# Designing a nanobody against a PPC domain

An aspartate on one strand of the target, a PPC domain-containing protein from Archangium lansinium, pairs with an arginine and a lysine of the starting nanobody at once. Other acidic side chains and a loop valine lie nearby. Every structure and binding effect described here is computed rather than measured.

Target sequence: MPSSASWGNTVTLVTGVDGWDDDVTHPFLLNGAALVDLSENVGLKIAVPEGATKLTVTTQGPTGTSRDPGDVDLYILNLKPPSTTKYTCKSEYVGIKQVCTITNPPPGSWYIQTYLTSGTYDVKATYE

Starting nanobody: QVQLVESGGGLVQAGGSLRLSCAASGFTYERPLMAWYRQAPGKEREWVAAIKVSNGNTRYADSVKGRFTISRDNAKNTVYLQMNSLKPEDTAVYYCNVIVSLYGNGQRQYWGQGTQVTVSA

The two are predicted to dock like this:
């Protein structure tokens, strides 16, 4: 994560304009962008260029006191939407914070799917 | 319909142990998160421990880590809270809780009636 960044950044989702595909049901996150304060499942994607050495997808909640642990699951898959049985990486710990890290990710669209059981969360995707 | 019935509460001396049980029925939803909460007199209800039914992953509040263990019997719809090294500050009514999501169509919470745990000095 950038040293000065917070998870409170808001970003406009981009759909159908990146030249990789135009699946409007899975909007693109720009590199390093976050979608914040989510209260439902989301499907998203990030266009990873040739030569990227690392893709990191993270869910995380706002900081502060909470009486509930929250629970969101994270799944990612290259080139198509993931499911609970088809994924490159999943993260299903109890809580809001989940991380998927892919070393030397293949290029193309990486699909991101969350399943929210409790609470609210942010999702962020970054390649380098 | 989801029903949750807690048992196993009681009076115990500090340093002692209790095991709470929560019998659950009516689970037809995906991805239930089952949890224990507690509420001491004059305080807000606080989360204690949670377990994901689908994979057994657990998490604990800092105040109980290392002392309490949440578990589930795979053959039963029963969740347990093993409470060891009990302290007077663990005195509370303990509630079983389940949260389910209906495909992002809202979250549903269900609560048991609670079981009293009293830890004497």
């Amino acid at each position: 994560m950038p040293s000065s960044a917070s998870w409170g950044n808001t970003v406009t989702l981009v759909t159908g304009v990146d030249g990789w595909d135009d699946d409007v049901t899975h909007p693109f996150l720009l590199n390093g962008a976050a979608l914040v304060d989510l209260s439902e499942n989301v499907g998203l994607k990030i266009a990873v260029p040739e030569g990227a050495t690392k893709l990191t997808v993270t869910t995380q909640g706002p900081t502060g006191t909470s009486r509930d642990p929250g629970d969101v699951d994270l799944y990612i898959l290259n080139l198509k939407p993931p499911s609970t049985t088809k994924y490159t990486c999943k993260s299903e710990y109890v809580g809001i914070k989940q991380v998927c890290t892919i070393t030397n990710p293949p290029p193309g669209s990486w699909y991101i799917q969350t399943y929210l059981t409790s609470g609210t969360y942010d999702v962020k995707a970054t390649y380098e | 319909q989801v029903q949750l019935v807690e048992s196993g509460g009681g009076l115990v001396q500090a340093g002692g142990s209790l095991r709470l049980s929560c019998a659950a029925s009516g689970f037809t939803y995906e991805r239930p998160l089952m949890a224990w909460y507690r509420q001491a007199p004059g305080k807000e209800r606080e989360w204690v421990a949670a377990i994901k039914v689908s994979n057994g992953n657990t998490r604990y509040a800092d105040s109980v880590k290392g002392r309490f263990t949440i578990s589930r019997d795979n053959a039963k719809n029963t969740v347990y809270l093993q409470m060891n090294s009990l302290k007077p500050e663990d005195t509370a009514v303990y509630y079983c809780n389940v949260i389910v999501s209906l495909y992002g169509n809202g979250q549903r919470q269900y609560w048991g009636q609670g079981t009293q745990v009293t830890v004497s000095a």

Numbering runs sequentially along each chain, not by an antibody scheme, and residues are the binder's unless marked as the target's. Each design is compared with the baseline, the best design so far.

## CDR2 and CDR3 contacts

Q: Asn55 in CDR2 hydrogen-bonds to target Glu92, and Ile99 in CDR3 rests against target Thr117 and Ser118. How would binding shift with Asn55→Asp and Ile99→Met?

A: It would probably weaken greatly. No reliable pose emerges. Aspartate may be repelled by target Glu92 and methionine may fit poorly, but their effects cannot be separated.

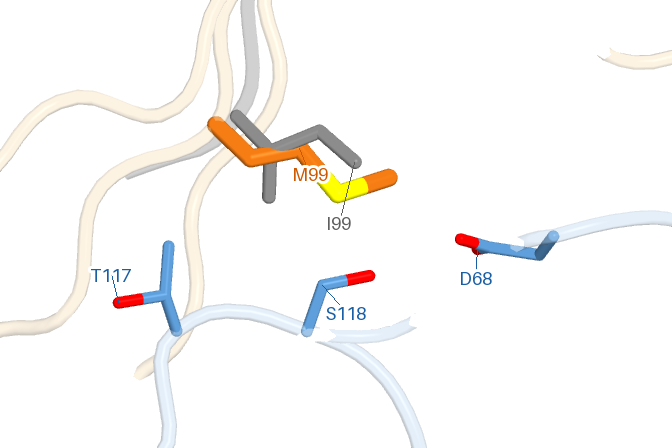
Ile99→Met is shown with the old side chain gray, the new one orange, and target Asp68, Thr117 and Ser118 blue. Here and below, any dashes link polar atoms that lie close in one sampled model; the text follows the consensus of the predictions, so the two can differ.

Q: Lys52 in CDR2 forms salt bridges with target Asp71 and Asp73 and lies against target Glu92 and Val94. Does Lys52→Gln make this a weaker binder?

A: Yes, a far weaker one is predicted, with no dependable placement on the target. Glutamine can hydrogen-bond but is neutral, which suggests that this acidic patch needs a positive partner.

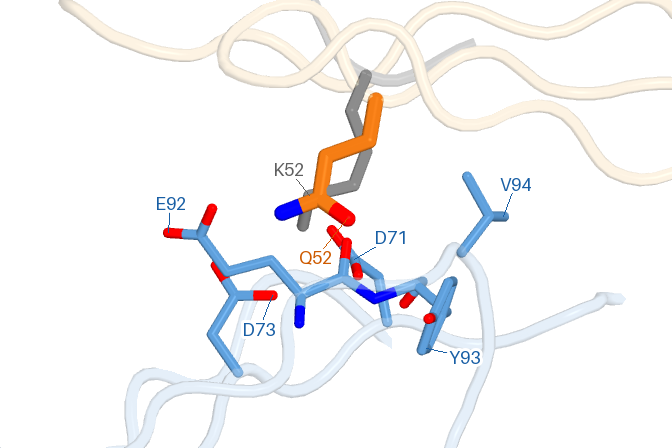
Lys52→Gln is laid onto the earlier pose, beside target Asp71, Asp73, Glu92 and Val94.

Q: Arg59 in CDR2 leans on target Val94 and hydrogen-bonds to its backbone, while Ser101 in CDR3 bonds to the backbone of target Leu116. If Arg59→Lys and Ser101→Ile were the only differences, would binding remain the same?

A: No, it is expected to fall sharply, and the pose is uncertain. Lysine keeps the charge but lacks arginine's reach, and isoleucine replaces a hydroxyl with bulk. Either could be responsible.

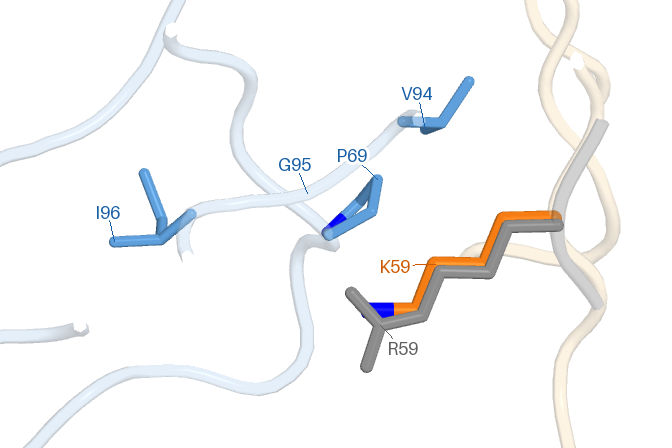
Arg59→Lys appears with target Pro69, Val94, Gly95 and Ile96.

Q: What is Ser101→Gln alone likely to do to binding, given the serine's hydrogen bond to target Leu116?

A: Likely diminish it. The new contacts cannot be assigned with confidence. Glutamine is still polar but longer, so room beside the target strand may be limited.

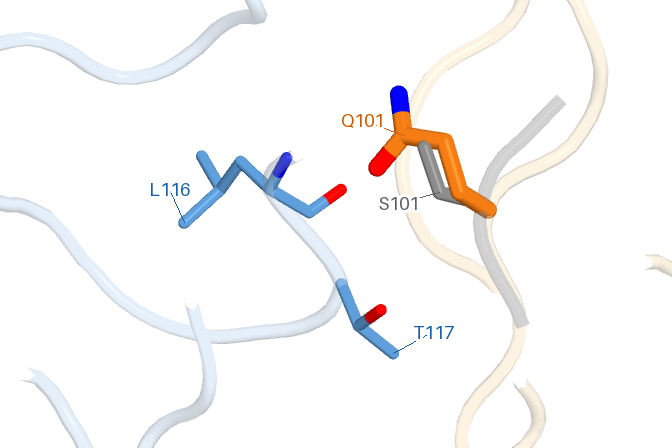
Ser101→Gln is drawn beside target Leu116 and Thr117.

## Contacts across the three CDRs

Q: Leu33 in CDR1 sits against target Asp71 and Val94, and Arg59 meets the same valine. What is the predicted effect of Leu33→Phe with Arg59→Asn, in brief?

A: Strongly negative. The model settles on no trustworthy pose. The aromatic ring may crowd the interface, and asparagine may be too short to reach the target backbone.

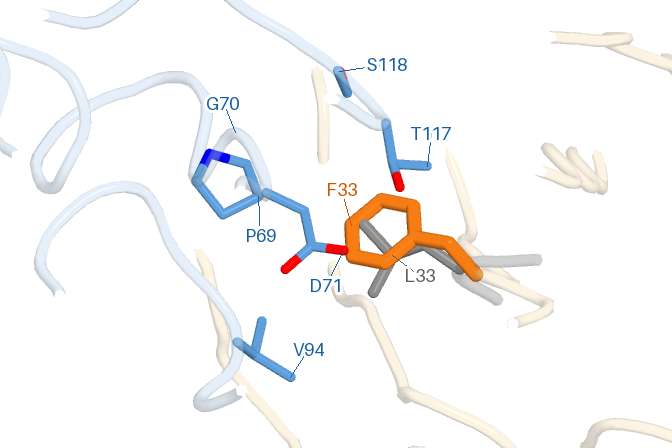
Leu33→Phe is shown among target Pro69, Asp71, Val94 and Thr117.

Q: Leu33 touches target Asp71 and Val94, while Asn57 in CDR2 hydrogen-bonds to the backbone of target Glu92. Is binding preserved, improved or reduced following Leu33→Glu and Asn57→Trp?

A: Much reduced, by prediction, and the arrangement is unresolved. Glutamate would bring a negative charge up to target Asp71, and tryptophan may be too large for the asparagine's place.

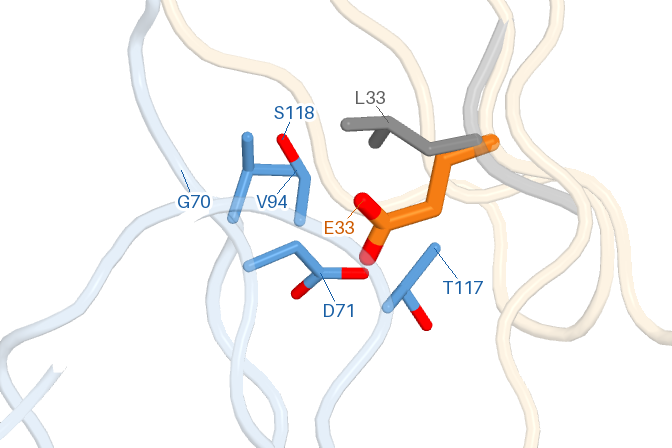
Leu33→Glu is overlaid on the earlier pose, near target Asp71, Val94 and Thr117.

Q: In CDR3, Ser101 bonds to target Leu116, and Gln107 lies along target Thr117 and Ser118 while hydrogen-bonding to the backbone of target Gly119. How would binding shift with Ser101→Met and Gln107→Ala?

A: It would probably weaken a great deal. No convincing complex is found. Both mutations remove hydrogen-bonding groups, and methionine may also be too bulky.

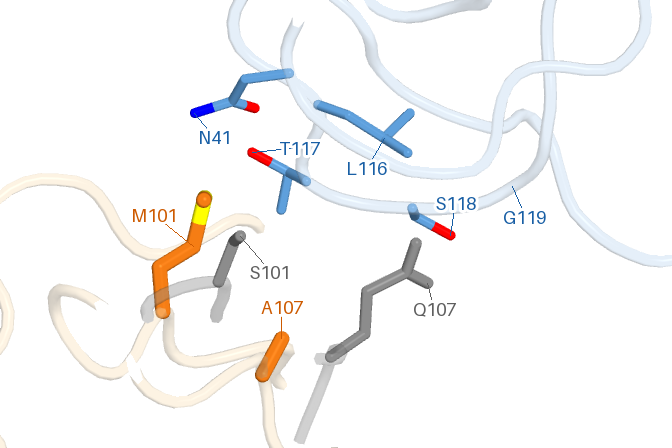
Ser101→Met and Gln107→Ala are placed on the earlier pose, with target Asn41 and Leu116 through Gly119.

Q: Asn105 in CDR3 makes no lasting contact with the target. Does Asn105→Gly make this a weaker binder?

A: Not weaker; it is predicted to be stronger, and this design becomes the baseline. Gly105 only grazes target Asn41. Elsewhere, Arg31 gains hydrogen bonds to target Thr117 and the backbone of target Tyr115, and Leu33 reaches target Thr117. Asn55 and Asn57 lose their original bonds to target Glu92, and Ile99 leaves target Ser118. Glycine's own contact explains little, but its flexibility may let the loop settle better.

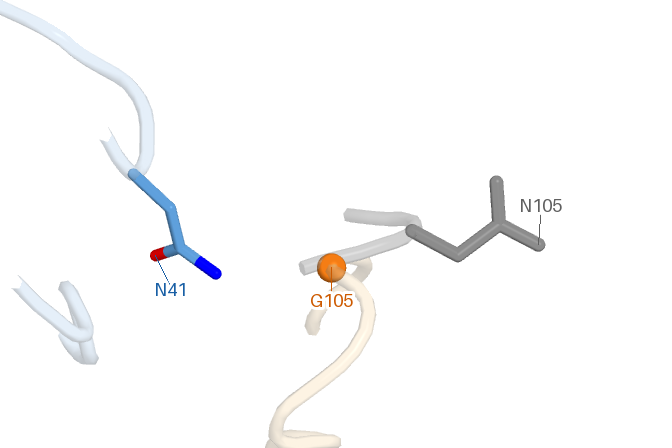
Asn105→Gly is shown near target Asn41, with the old binder laid onto the new pose.

Q: Arg31 in CDR1 forms a salt bridge with target Asp73 and hydrogen-bonds to target Tyr115 and Thr117, while Leu33 touches target Asp71, Val94 and Thr117. If Arg31→Gly and Leu33→Tyr were the only differences, would binding remain the same?

A: No, a steep decrease is computed, with no reliable pose. Glycine gives up the salt bridge and tyrosine may overfill the leucine's space, though the share of each is unknown.

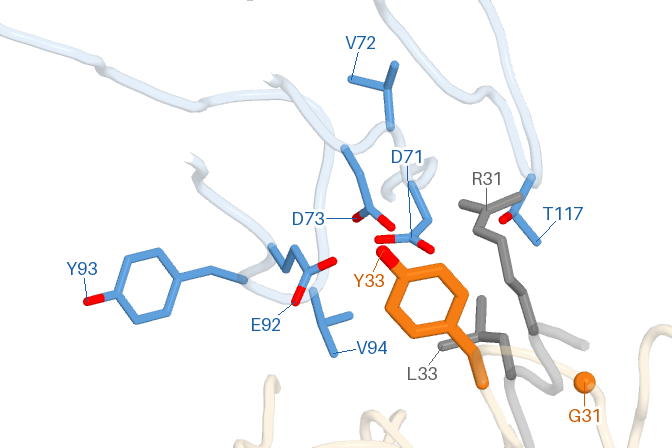
Arg31→Gly and Leu33→Tyr are laid onto the earlier pose, with target Asp71, Asp73, Glu92, Val94 and Thr117.

## The target's Thr117 strand and Val94 loop

Q: Pro32 in CDR1 has no consistent target contact, and Gln107 now rests on target Thr117 and bonds to the backbone of target Leu116. What are Pro32→Ile and Gln107→Arg likely to do to binding?

A: Likely enhance it, and both join the baseline. Ile32 still has no steady partner, while Arg107 hydrogen-bonds to the backbone of target Thr117. Framework Trp47 trades a backbone bond with target Ser66 for packing against target Asp68, and Leu33 leaves target Thr117. Added positive charge may suit the acidic surface, or replacing proline may relax CDR1.

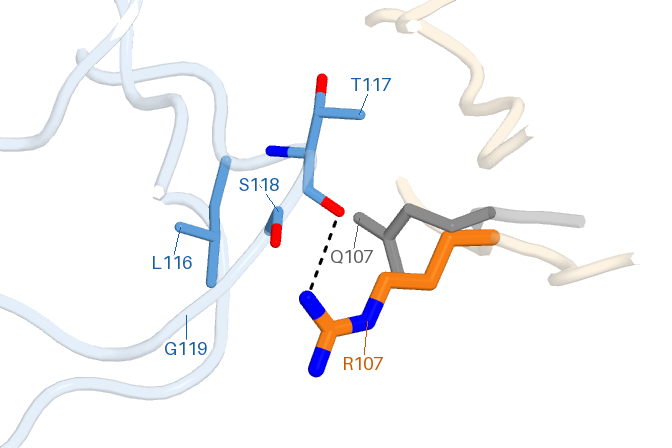
Gln107→Arg appears beside target Leu116, Thr117, Ser118 and Gly119.

Q: In CDR2, Thr58 just brushes target Val94, while Arg59 presses against it and bonds to the backbone of target Pro69. What is the predicted effect of Thr58→Trp with Arg59→His, in brief?

A: Strongly negative. Trp58 remains at the margin, and His59 keeps the packing but loses the hydrogen bond. Leu33 regains target Thr117, but Ala50 leaves target Pro69, and Asn55 and Asn57 lose bonds to the target backbone at Glu92 and Val94. The shorter histidine, the bulky tryptophan or both may unseat CDR2.

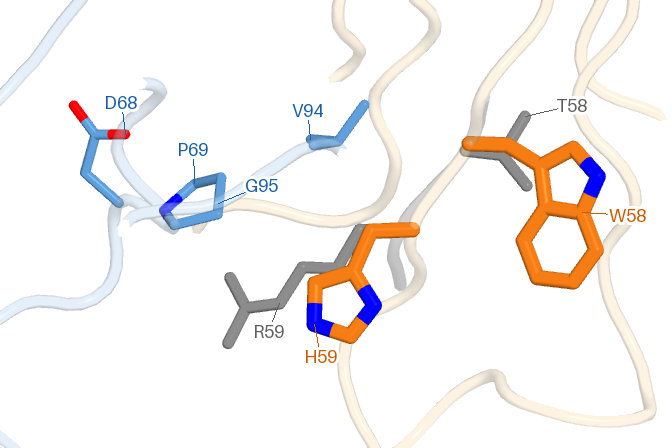
Thr58→Trp and Arg59→His are drawn with target Asp68, Pro69, Val94 and Gly95.

Q: Ile99 and Ser101 both lie against target Thr117, and the serine also hydrogen-bonds to it. Is binding preserved, improved or reduced following Ile99→Ala and Ser101→Ala?

A: Improved, by prediction, and both mutations are carried forward. The alanines only skim the target strand. Hydrogen bonds to the target backbone appear elsewhere, from Trp47 to target Ser66, Lys52 to target Tyr93, and Arg107 to target Ser39. Arg31 loses its bonds to target Tyr115 and Thr117, and Trp47 leaves target Asp68. Smaller side chains may let the whole binder seat better, which fits the losses with larger residues at position 101, though neither alanine is tested alone.

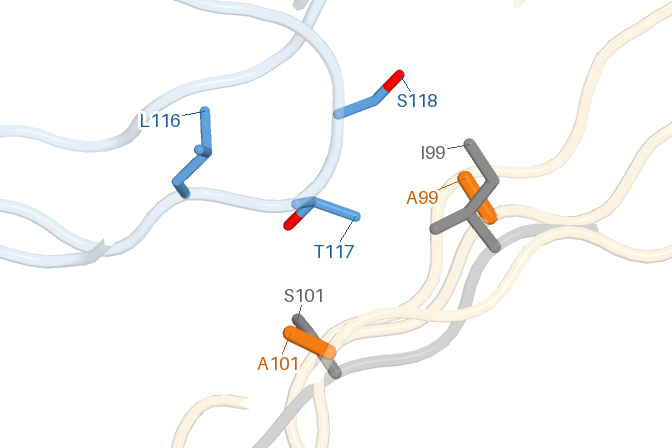
Ile99→Ala and Ser101→Ala are shown with target Leu116, Thr117 and Ser118.

## CDR1 beside target Asp71 and Val94

Q: Leu33 still lies against target Asp71 and Val94. How would binding shift with Leu33→Pro?

A: It would probably weaken severely. The binder cannot be placed with confidence. Proline has less reach and no backbone NH, so it may both lose the packing and distort the chain.

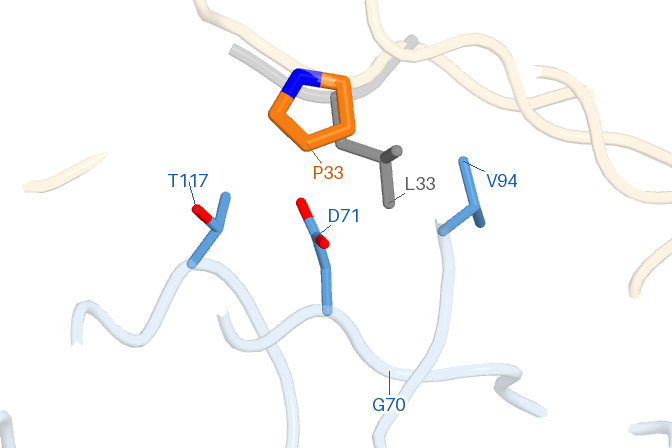
Leu33→Pro is overlaid on the earlier pose, with target Gly70, Asp71, Val94 and Thr117.

Q: At that same contact with target Asp71 and Val94, does Leu33→Ile make this a weaker binder?

A: Yes, a weaker one is predicted. Ile33 touches target Asp71 and Thr117 but misses the valine, while Arg31 gains hydrogen bonds to target Tyr115, Leu116 and Thr117. Isoleucine matches leucine in size but branches nearer the backbone, so shape seems to matter here.

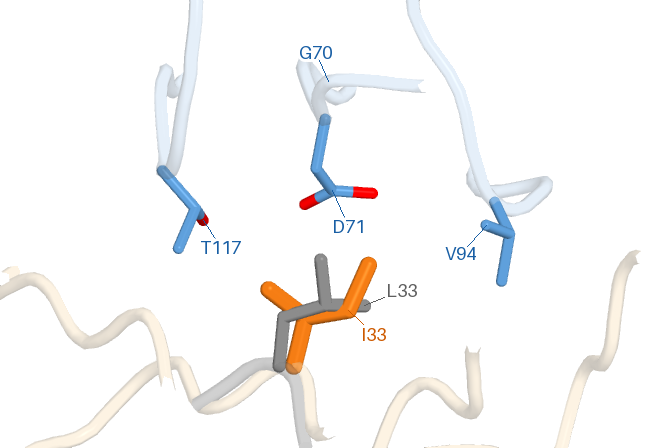
Leu33→Ile appears with target Gly70, Asp71, Val94 and Thr117.

Q: Leu33 meets target Asp71 and Val94, and Asn57 now lies against target Tyr93 and Val94, bonding to the valine's backbone. What is the predicted effect of Leu33→Val with Asn57→Lys, in brief?

A: Strongly negative. Val33 keeps only target Asp71 and Lys57 only target Tyr93, while framework Glu44 gains contact with target Arg67. Both mutated positions let go of target Val94, a plausible cause of the loss.

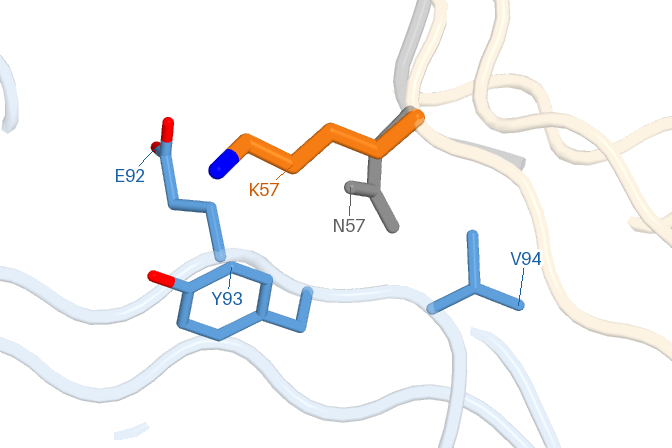
Asn57→Lys is drawn beside target Glu92, Tyr93 and Val94.

## The whole interface

The best design carries Pro32→Ile, Ile99→Ala, Ser101→Ala, Asn105→Gly and Gln107→Arg. It is predicted to bind far better than the start, with a confidently modelled interface.

Final nanobody: QVQLVESGGGLVQAGGSLRLSCAASGFTYERILMAWYRQAPGKEREWVAAIKVSNGNTRYADSVKGRFTISRDNAKNTVYLQMNSLKPEDTAVYYCNVAVALYGGGRRQYWGQGTQVTVSA

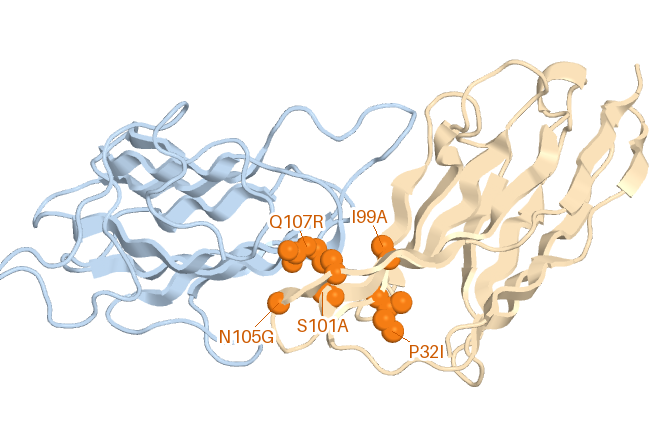
The final complex shows the target in pale blue and the binder in pale orange, with side chains that differ from the start as orange spheres.

The predictions favor positive side chains facing the target's acids: Lys52 with target Asp71 and Asp73, Arg31 with target Asp73, and Arg107 with target Glu40. Of these, only Lys52 is tested alone. Around target Val94, they favor leucine at position 33 and retaining the hydrogen-bonding CDR2 residues Asn55, Asn57 and Arg59. Framework Trp47 holds the target loop at Ser66 and Pro69, and small residues are favored at CDR3 positions 99, 101 and 105.

They disfavor removing the charge of Lys52, reshaping Leu33 and enlarging position 101. Less certainly, since the evidence comes from paired mutations, they also disfavor acidic side chains facing the target's acids and bulky aromatics in CDR2.